A minibinder against a CARD domain-containing protein

The target was a CARD domain-containing protein from Patella caerulea.

Target sequence: MDQEKGRKPMSPQDQKQIQKNWGFLRENLRDHITLIRDALFAKMVLNTVDKAKIDKVIKTDDDDTAIDELLKILMRSDDGSFEKFVCCLKECGFHHMVTELCSEDNQDEDIVTTGEGG

Starting binder sequence: SSSSPSDEEQIILIRIMVKAMQEYAENGEYIDPDHIRSFIEDIKDIRDKTSNPKVKDVADAGIKKLEKLLNQ

The two are predicted to dock like this:
């Protein structure tokens, strides 16, 4: 039962990428919250409960707060979820965001990725 | 405050839905049939509301692909 995909938490490196780029992500996704929410749901990064939480925040607060909620959920998601998020950005046409997230400055942090041998 | 998705954004979303489910199936991973049915419902709603024949065609193709996965 422990061999299901997604049992490992998101790597500290991926979490730091989200943290370092939080404001950039909010600024660039605020006008596209429904698209990115639904794309991540389609890739099963978000479940039904997550989608409902984000929808509620859009309705009760604003799109910026909804992006914050989405990023918090992503931070707590399983290993591989950040890669799926980046794939969503590519597939949605947000190539400028992918370029920024994958730039050398963002990738050269002194962080041992998972460190697990598998 | 949020605007409705454009026709192109709807096409993108449908293709992401289908590709994601096909990818799970190709990897031998379990797919909850209710998840696939939810996607079919969403795509049908897009198809029913759009006036763009390209969106209708993409939606019809997507529904057929997802129904094939349900029948496997």

Every structure and effect described here came from computational prediction, and none was measured.

The first step made the substitution L13F in the first helix of the starting binder, the initial template. The leucine had rested against target D38. The variant was predicted to underperform the template by a wide margin. It could not be placed reliably on the target, perhaps because the site had too little room for a rigid aromatic ring.

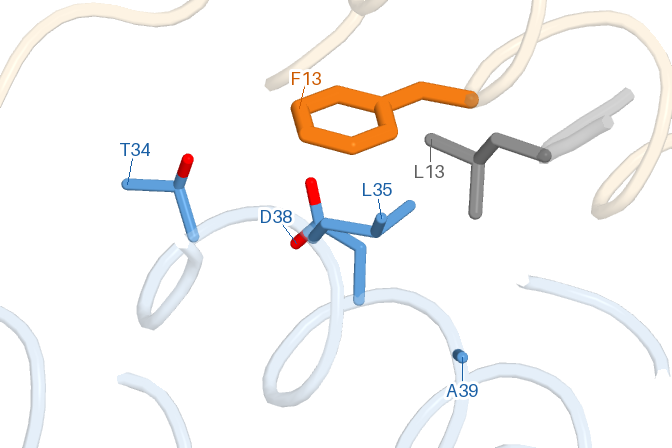
L13F is shown near target T34, L35, D38 and A39, with the old side chain gray, the new one orange and target residues blue. The close-ups each come from a single predicted structure, whose polar contacts are dashed; only those that persist from model to model count as bonds in the text.

One turn along the helix, I16S replaced an isoleucine that lay against target A39 and E91. Predicted affinity sank below that of the template. Serine only grazed target A42, K43 and E91, and the binder shifted, gaining contacts elsewhere with target D31, F41 and D63. These apparently did not make up for the lost hydrophobic bulk.

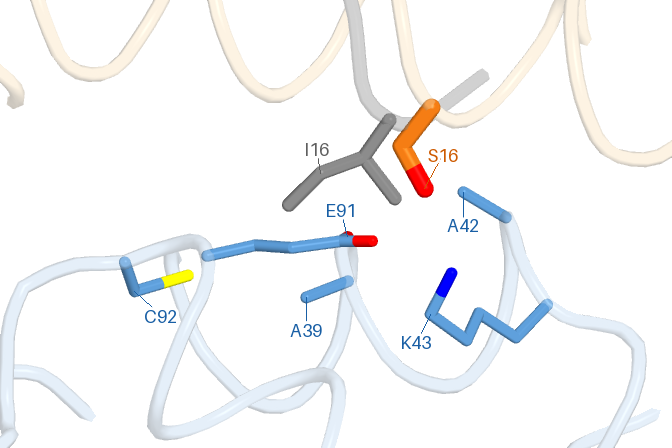
I16S is shown with target A39, A42, K43, E91 and C92.

The substitution I12R put a long, charged side chain where isoleucine had touched target C92. It impaired modelled binding. Arginine still reached C92, but binder M21 parted from target M44. A charge was probably a poor match for the largely nonpolar cysteine.

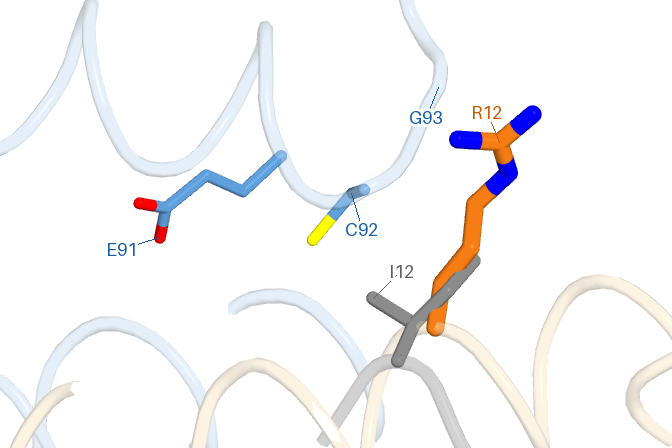
I12R is shown with target E91, C92 and G93.

The next step paired L13M with H35N. The leucine had contacted target D38, and the histidine, in the binder's second helix, had lain against target F41 and M44. The variant underperformed the template in the prediction. No dependable bound arrangement emerged, and the loss could not be assigned to either substitution alone.

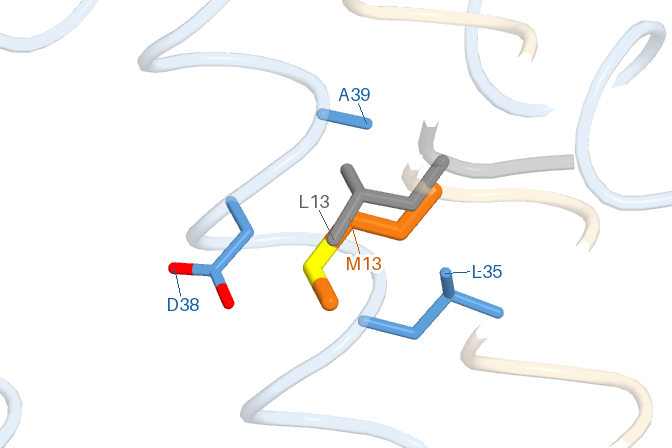
L13M is shown with target L35, D38 and A39.

P5M and Y24F were then made together. The proline, in the binder's N-terminal loop, had lacked a stable partner, while the tyrosine, in the first helix, had touched target M44 and hydrogen-bonded to the backbone of target K43. Predicted affinity rose far above that of the template, and this variant took its place. Methionine reached target T34 and L35, and phenylalanine kept the M44 contact without the hydrogen bond, although binder M21 lost touch with M44. The flexible methionine may have tethered the loop, but this step alone could not divide the credit.

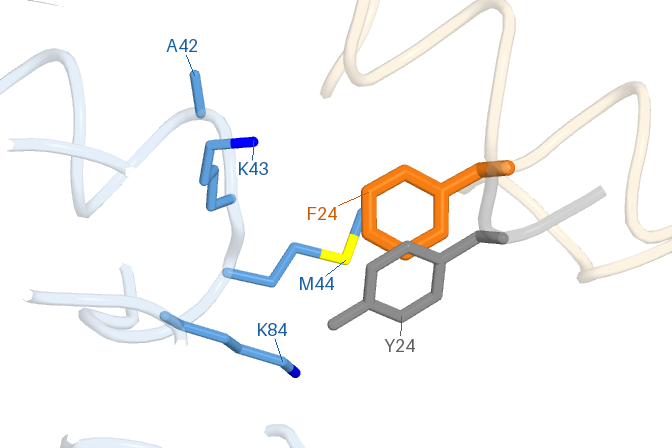
Y24F is shown with target A42, K43, M44 and K84.

In the new template, F24W enlarged the ring that lay on target M44. The substitution weakened computed binding. Tryptophan kept that contact, and binder M17, M21 and S38 gained contacts with target A42, M44 and F41, respectively, but binder I12 left target C92. The larger ring may have altered the seating of the helix, so that wider contact did not mean a better fit.

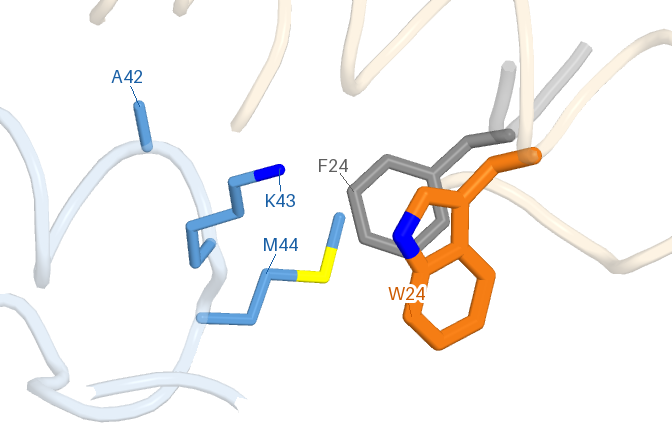
F24W is shown with target A42, K43 and M44.

Another step combined S1R with E9P. The terminal serine had brushed target I58 and D63, and the glutamate, in the first helix, had hydrogen-bonded to target H32 while leaning on L35. The variant was predicted to fall far short of the template. Arginine found no lasting partner, proline only skimmed L35, and binder M5 lost both its target contacts. Proline could not supply the hydrogen bond and may have distorted the helix, though its effect was not isolated.

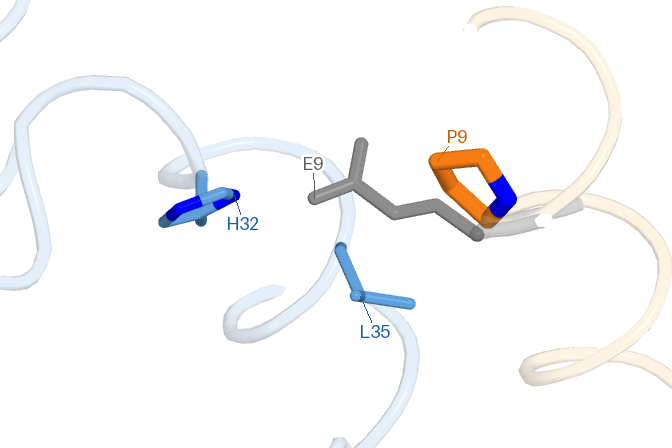
E9P is shown with target H32 and L35.

E9Q kept the shape of the glutamate that had engaged target H32 and L35 but removed its charge. Expected affinity dropped far below that of the template. Glutamine still lay against L35 but made no hydrogen bond to H32. This suggested that the histidine needed a carboxylate partner, a stronger acceptor than a neutral amide.

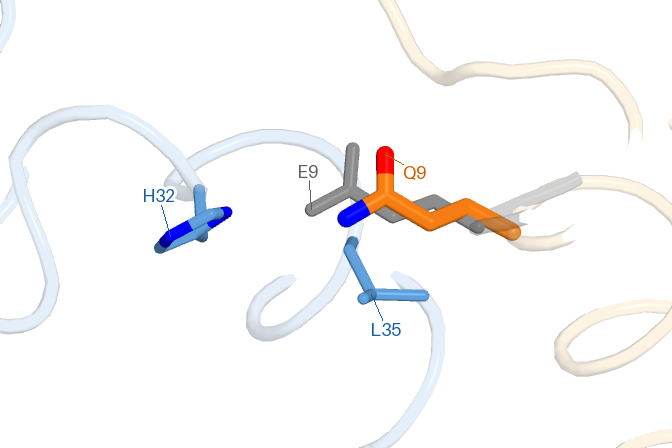
E9Q is shown with target H32 and L35.

F24Y returned the hydroxyl to the ring beside target M44, leaving binder M5 in place. The reversal impaired predicted binding. Tyrosine touched M44 but did not recover its earlier hydrogen bond, so the hydroxyl may have lost contact with water for no return. The result implied that Y24F had supplied at least part of the earlier gain.

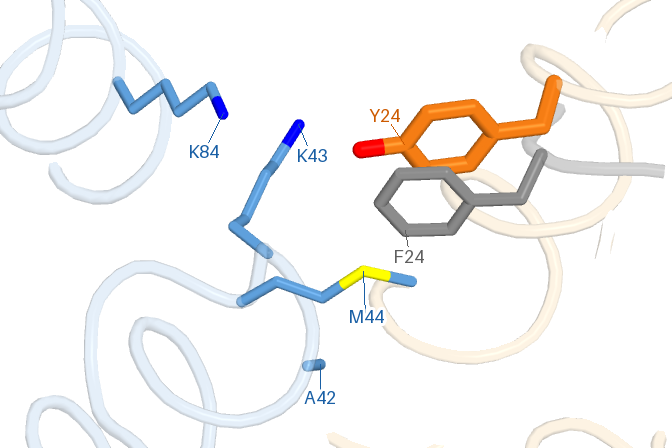
F24Y is shown with target A42, K43, M44 and K84.

I12R was tried again, now in the template carrying M5 and F24, where the isoleucine still met target C92. In the model the variant greatly underperformed the template. Arginine touched target C92 and G93, while binder M5 slipped off target T34. In both backgrounds a distant contact was lost, hinting that arginine disturbed how the binder sat.

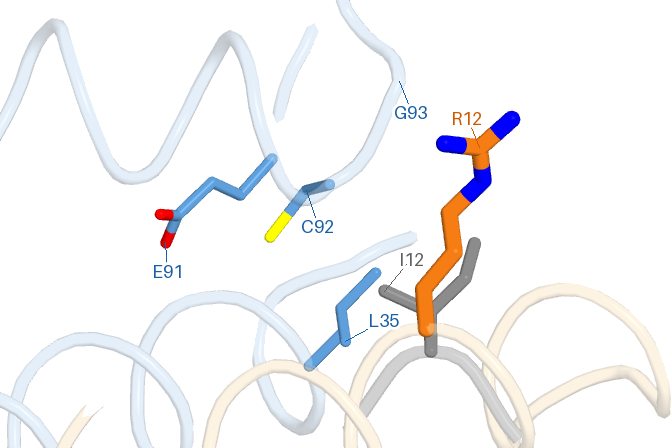
I12R is shown with target L35, E91, C92 and G93.

L13K placed a positive charge where leucine had nestled against target L35 and D38. Predicted affinity fell steeply. Lysine formed a salt bridge with D38 and binder A20 reached target A42, but position 13 lost L35 and binder I12 lost target C92. The ion pair probably could not repay the cost of stripping water from its charges and giving up nonpolar packing.

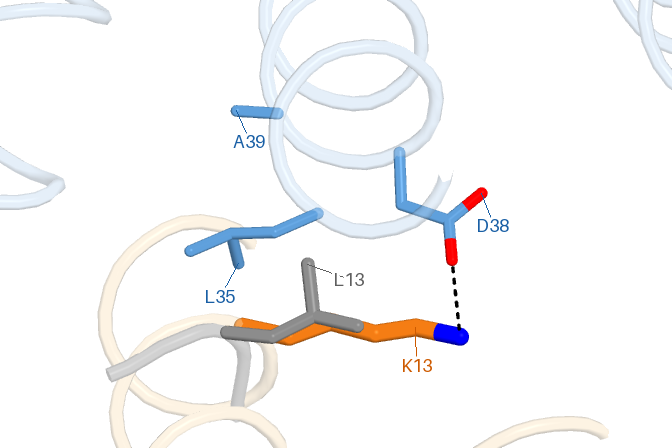
L13K is shown with target L35, D38 and A39.

L13V shortened the same leucine, which spanned target L35 and D38, while keeping it nonpolar. This reduced modelled binding. Valine retained only D38, although binder M17 and M21 picked up target A42 and M44. Together with the phenylalanine and lysine results, this suggested a need for leucine's particular reach and shape as well as its hydrophobicity.

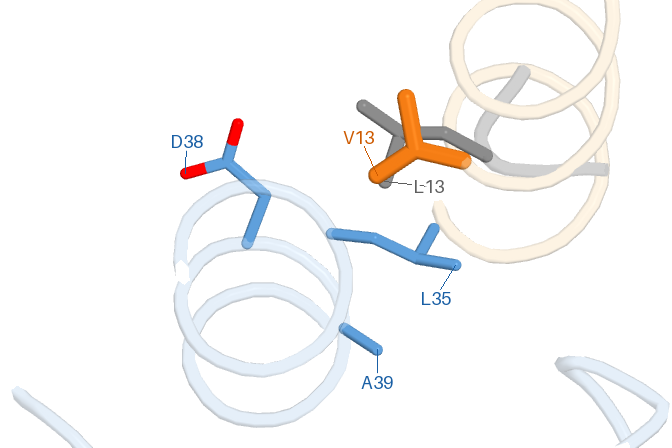
L13V is shown with target L35, D38 and A39.

In the second helix, S38N replaced a serine that had no persistent contact with the target. The variant was predicted to outperform the template and was carried forward. Asparagine had no persistent contact at this stage either, so the contacts left the gain unexplained.

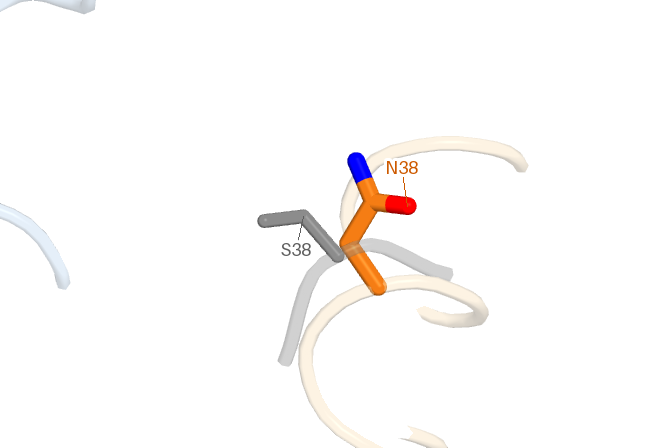
S38N is shown with no target residue close enough to draw.

F24D exchanged the ring resting on target M44 for a short acidic side chain. Computed affinity sank below that of the template. Aspartate scarcely reached M44. Considered alongside tyrosine and tryptophan, it suggested that this methionine was best matched by a wholly nonpolar ring of moderate size.

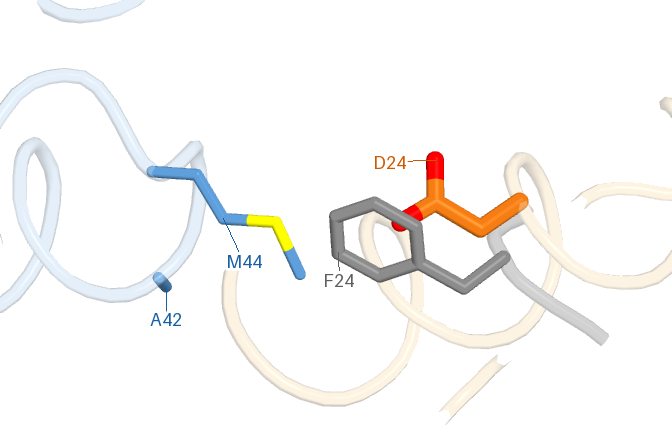
F24D is shown with target A42 and M44.

In the N-terminal loop, S2N changed a serine that had made only glancing contact with target T34. Predicted binding was essentially unaltered, and the template was kept. Asparagine settled on no target residue, consistent with a position that contributed little.

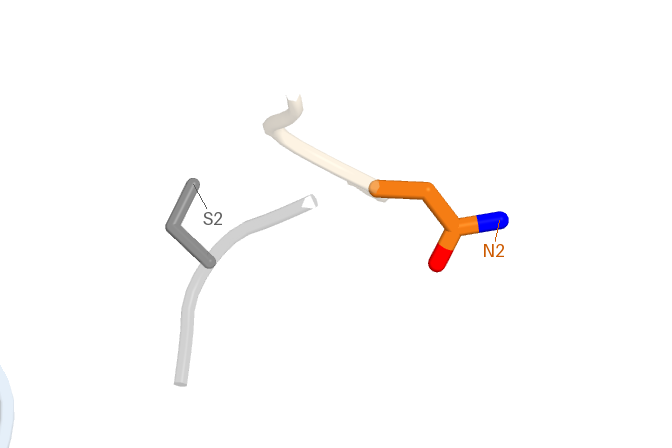
S2N is shown with the old binder laid onto the new pose and no target residue close enough to draw.

F39L trimmed a side chain of the second helix that had pressed against target F41 and A42. The variant surpassed the template in the prediction and replaced it. Leucine kept both contacts, while binder L13 gained target A39, binder M17 gained target A42, and binder H35 hydrogen-bonded to the backbone of target F41. The smaller side chain probably let both helices settle more closely onto the target.

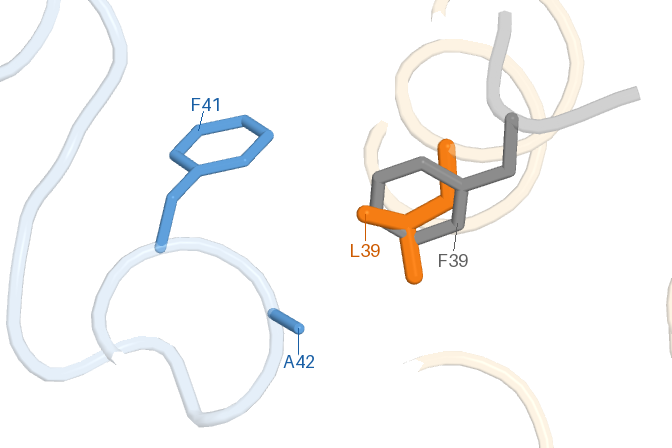
F39L is shown with target F41 and A42.

S4D was next combined with the reversal L39F. The loop serine had lightly touched target T34, and the leucine had sat against target F41 and A42. Expected affinity fell below that of the template. Aspartate had no stable partner, and although phenylalanine kept both contacts, binder H35 lost its hydrogen bonds to the F41 and A42 backbone and its packing against A42. This fitted the idea of crowding at position 39, though S4D may have contributed.

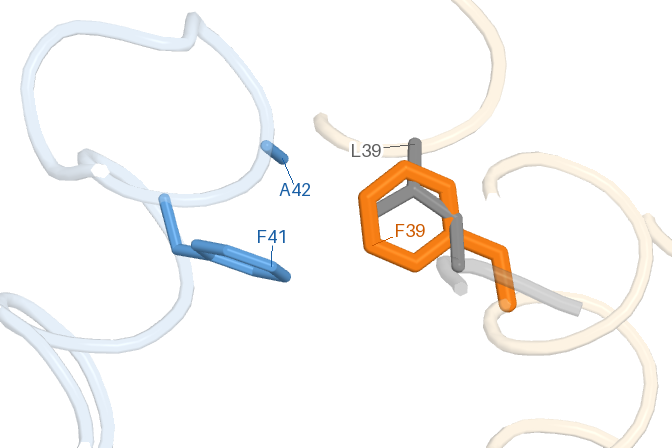
L39F is shown with target F41 and A42.

A20S added a hydroxyl to an alanine of the first helix that had just reached target A42 and K43. The substitution left modelled binding about the same and was not retained. Serine hydrogen-bonded to K43, a bond probably worth little more than those to water that it replaced.

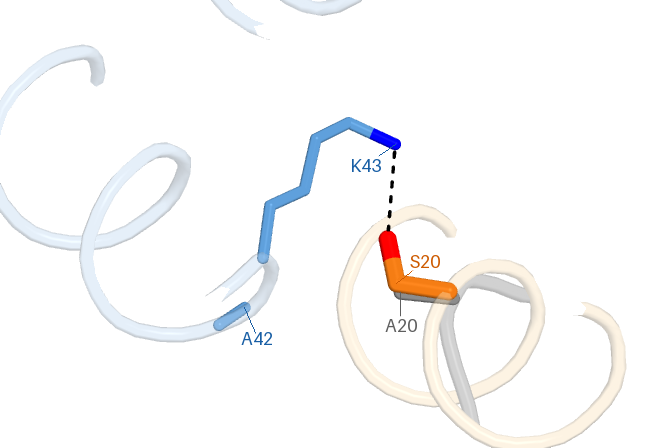
A20S is shown with target A42 and K43.

The best design overall carried P5M, Y24F, S38N and F39L. It was predicted to bind far better than the starting binder, and its interface was modelled with confidence.

Final binder sequence: SSSSMSDEEQIILIRIMVKAMQEFAENGEYIDPDHIRNLIEDIKDIRDKTSNPKVKDVADAGIKKLEKLLNQ

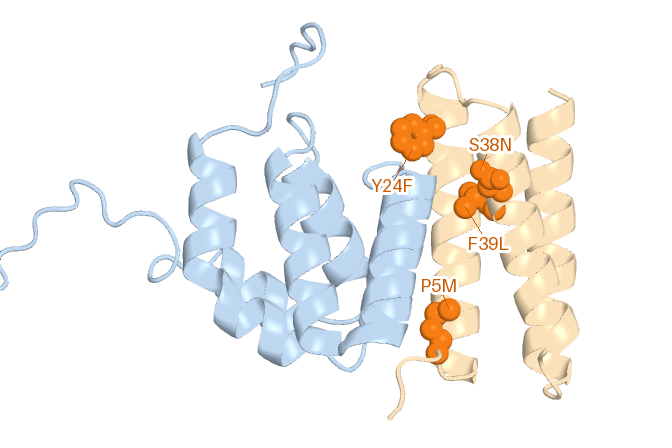
The whole final complex is shown with the target pale blue, the binder pale orange and the side chains that differ from the start as orange spheres.

The predictions favored a closely fitted, mostly nonpolar face with a few specific polar contacts. On the binder's first helix, this meant a carboxylate at position 9 for target H32, leucine at 13 for target L35, D38 and A39, isoleucine at 16 for target A39 and E91, and phenylalanine at 24 for target M44. Isoleucine was preferred to arginine at 12. A loop methionine at 5 covered target T34 and L35, though it was introduced only as part of a pair.

On the second helix, the predictions favored leucine at 39 against target F41 and A42, where it appeared to leave binder H35 room to bond with the target backbone. They also favored asparagine at 38, which touched F41 in the final model. Salt bridges from binder K19 to target E91 and from binder D42 to target K51 were present but untested.

The changes to avoid, by these predictions, were removing the charge at binder position 9, adding charge at 12, 13 or 24, shortening the side chains at 13 or 16, placing rings at 13 or 39, and enlarging or hydroxylating the ring at 24. A new salt bridge or hydrogen bond did not by itself ensure stronger predicted binding.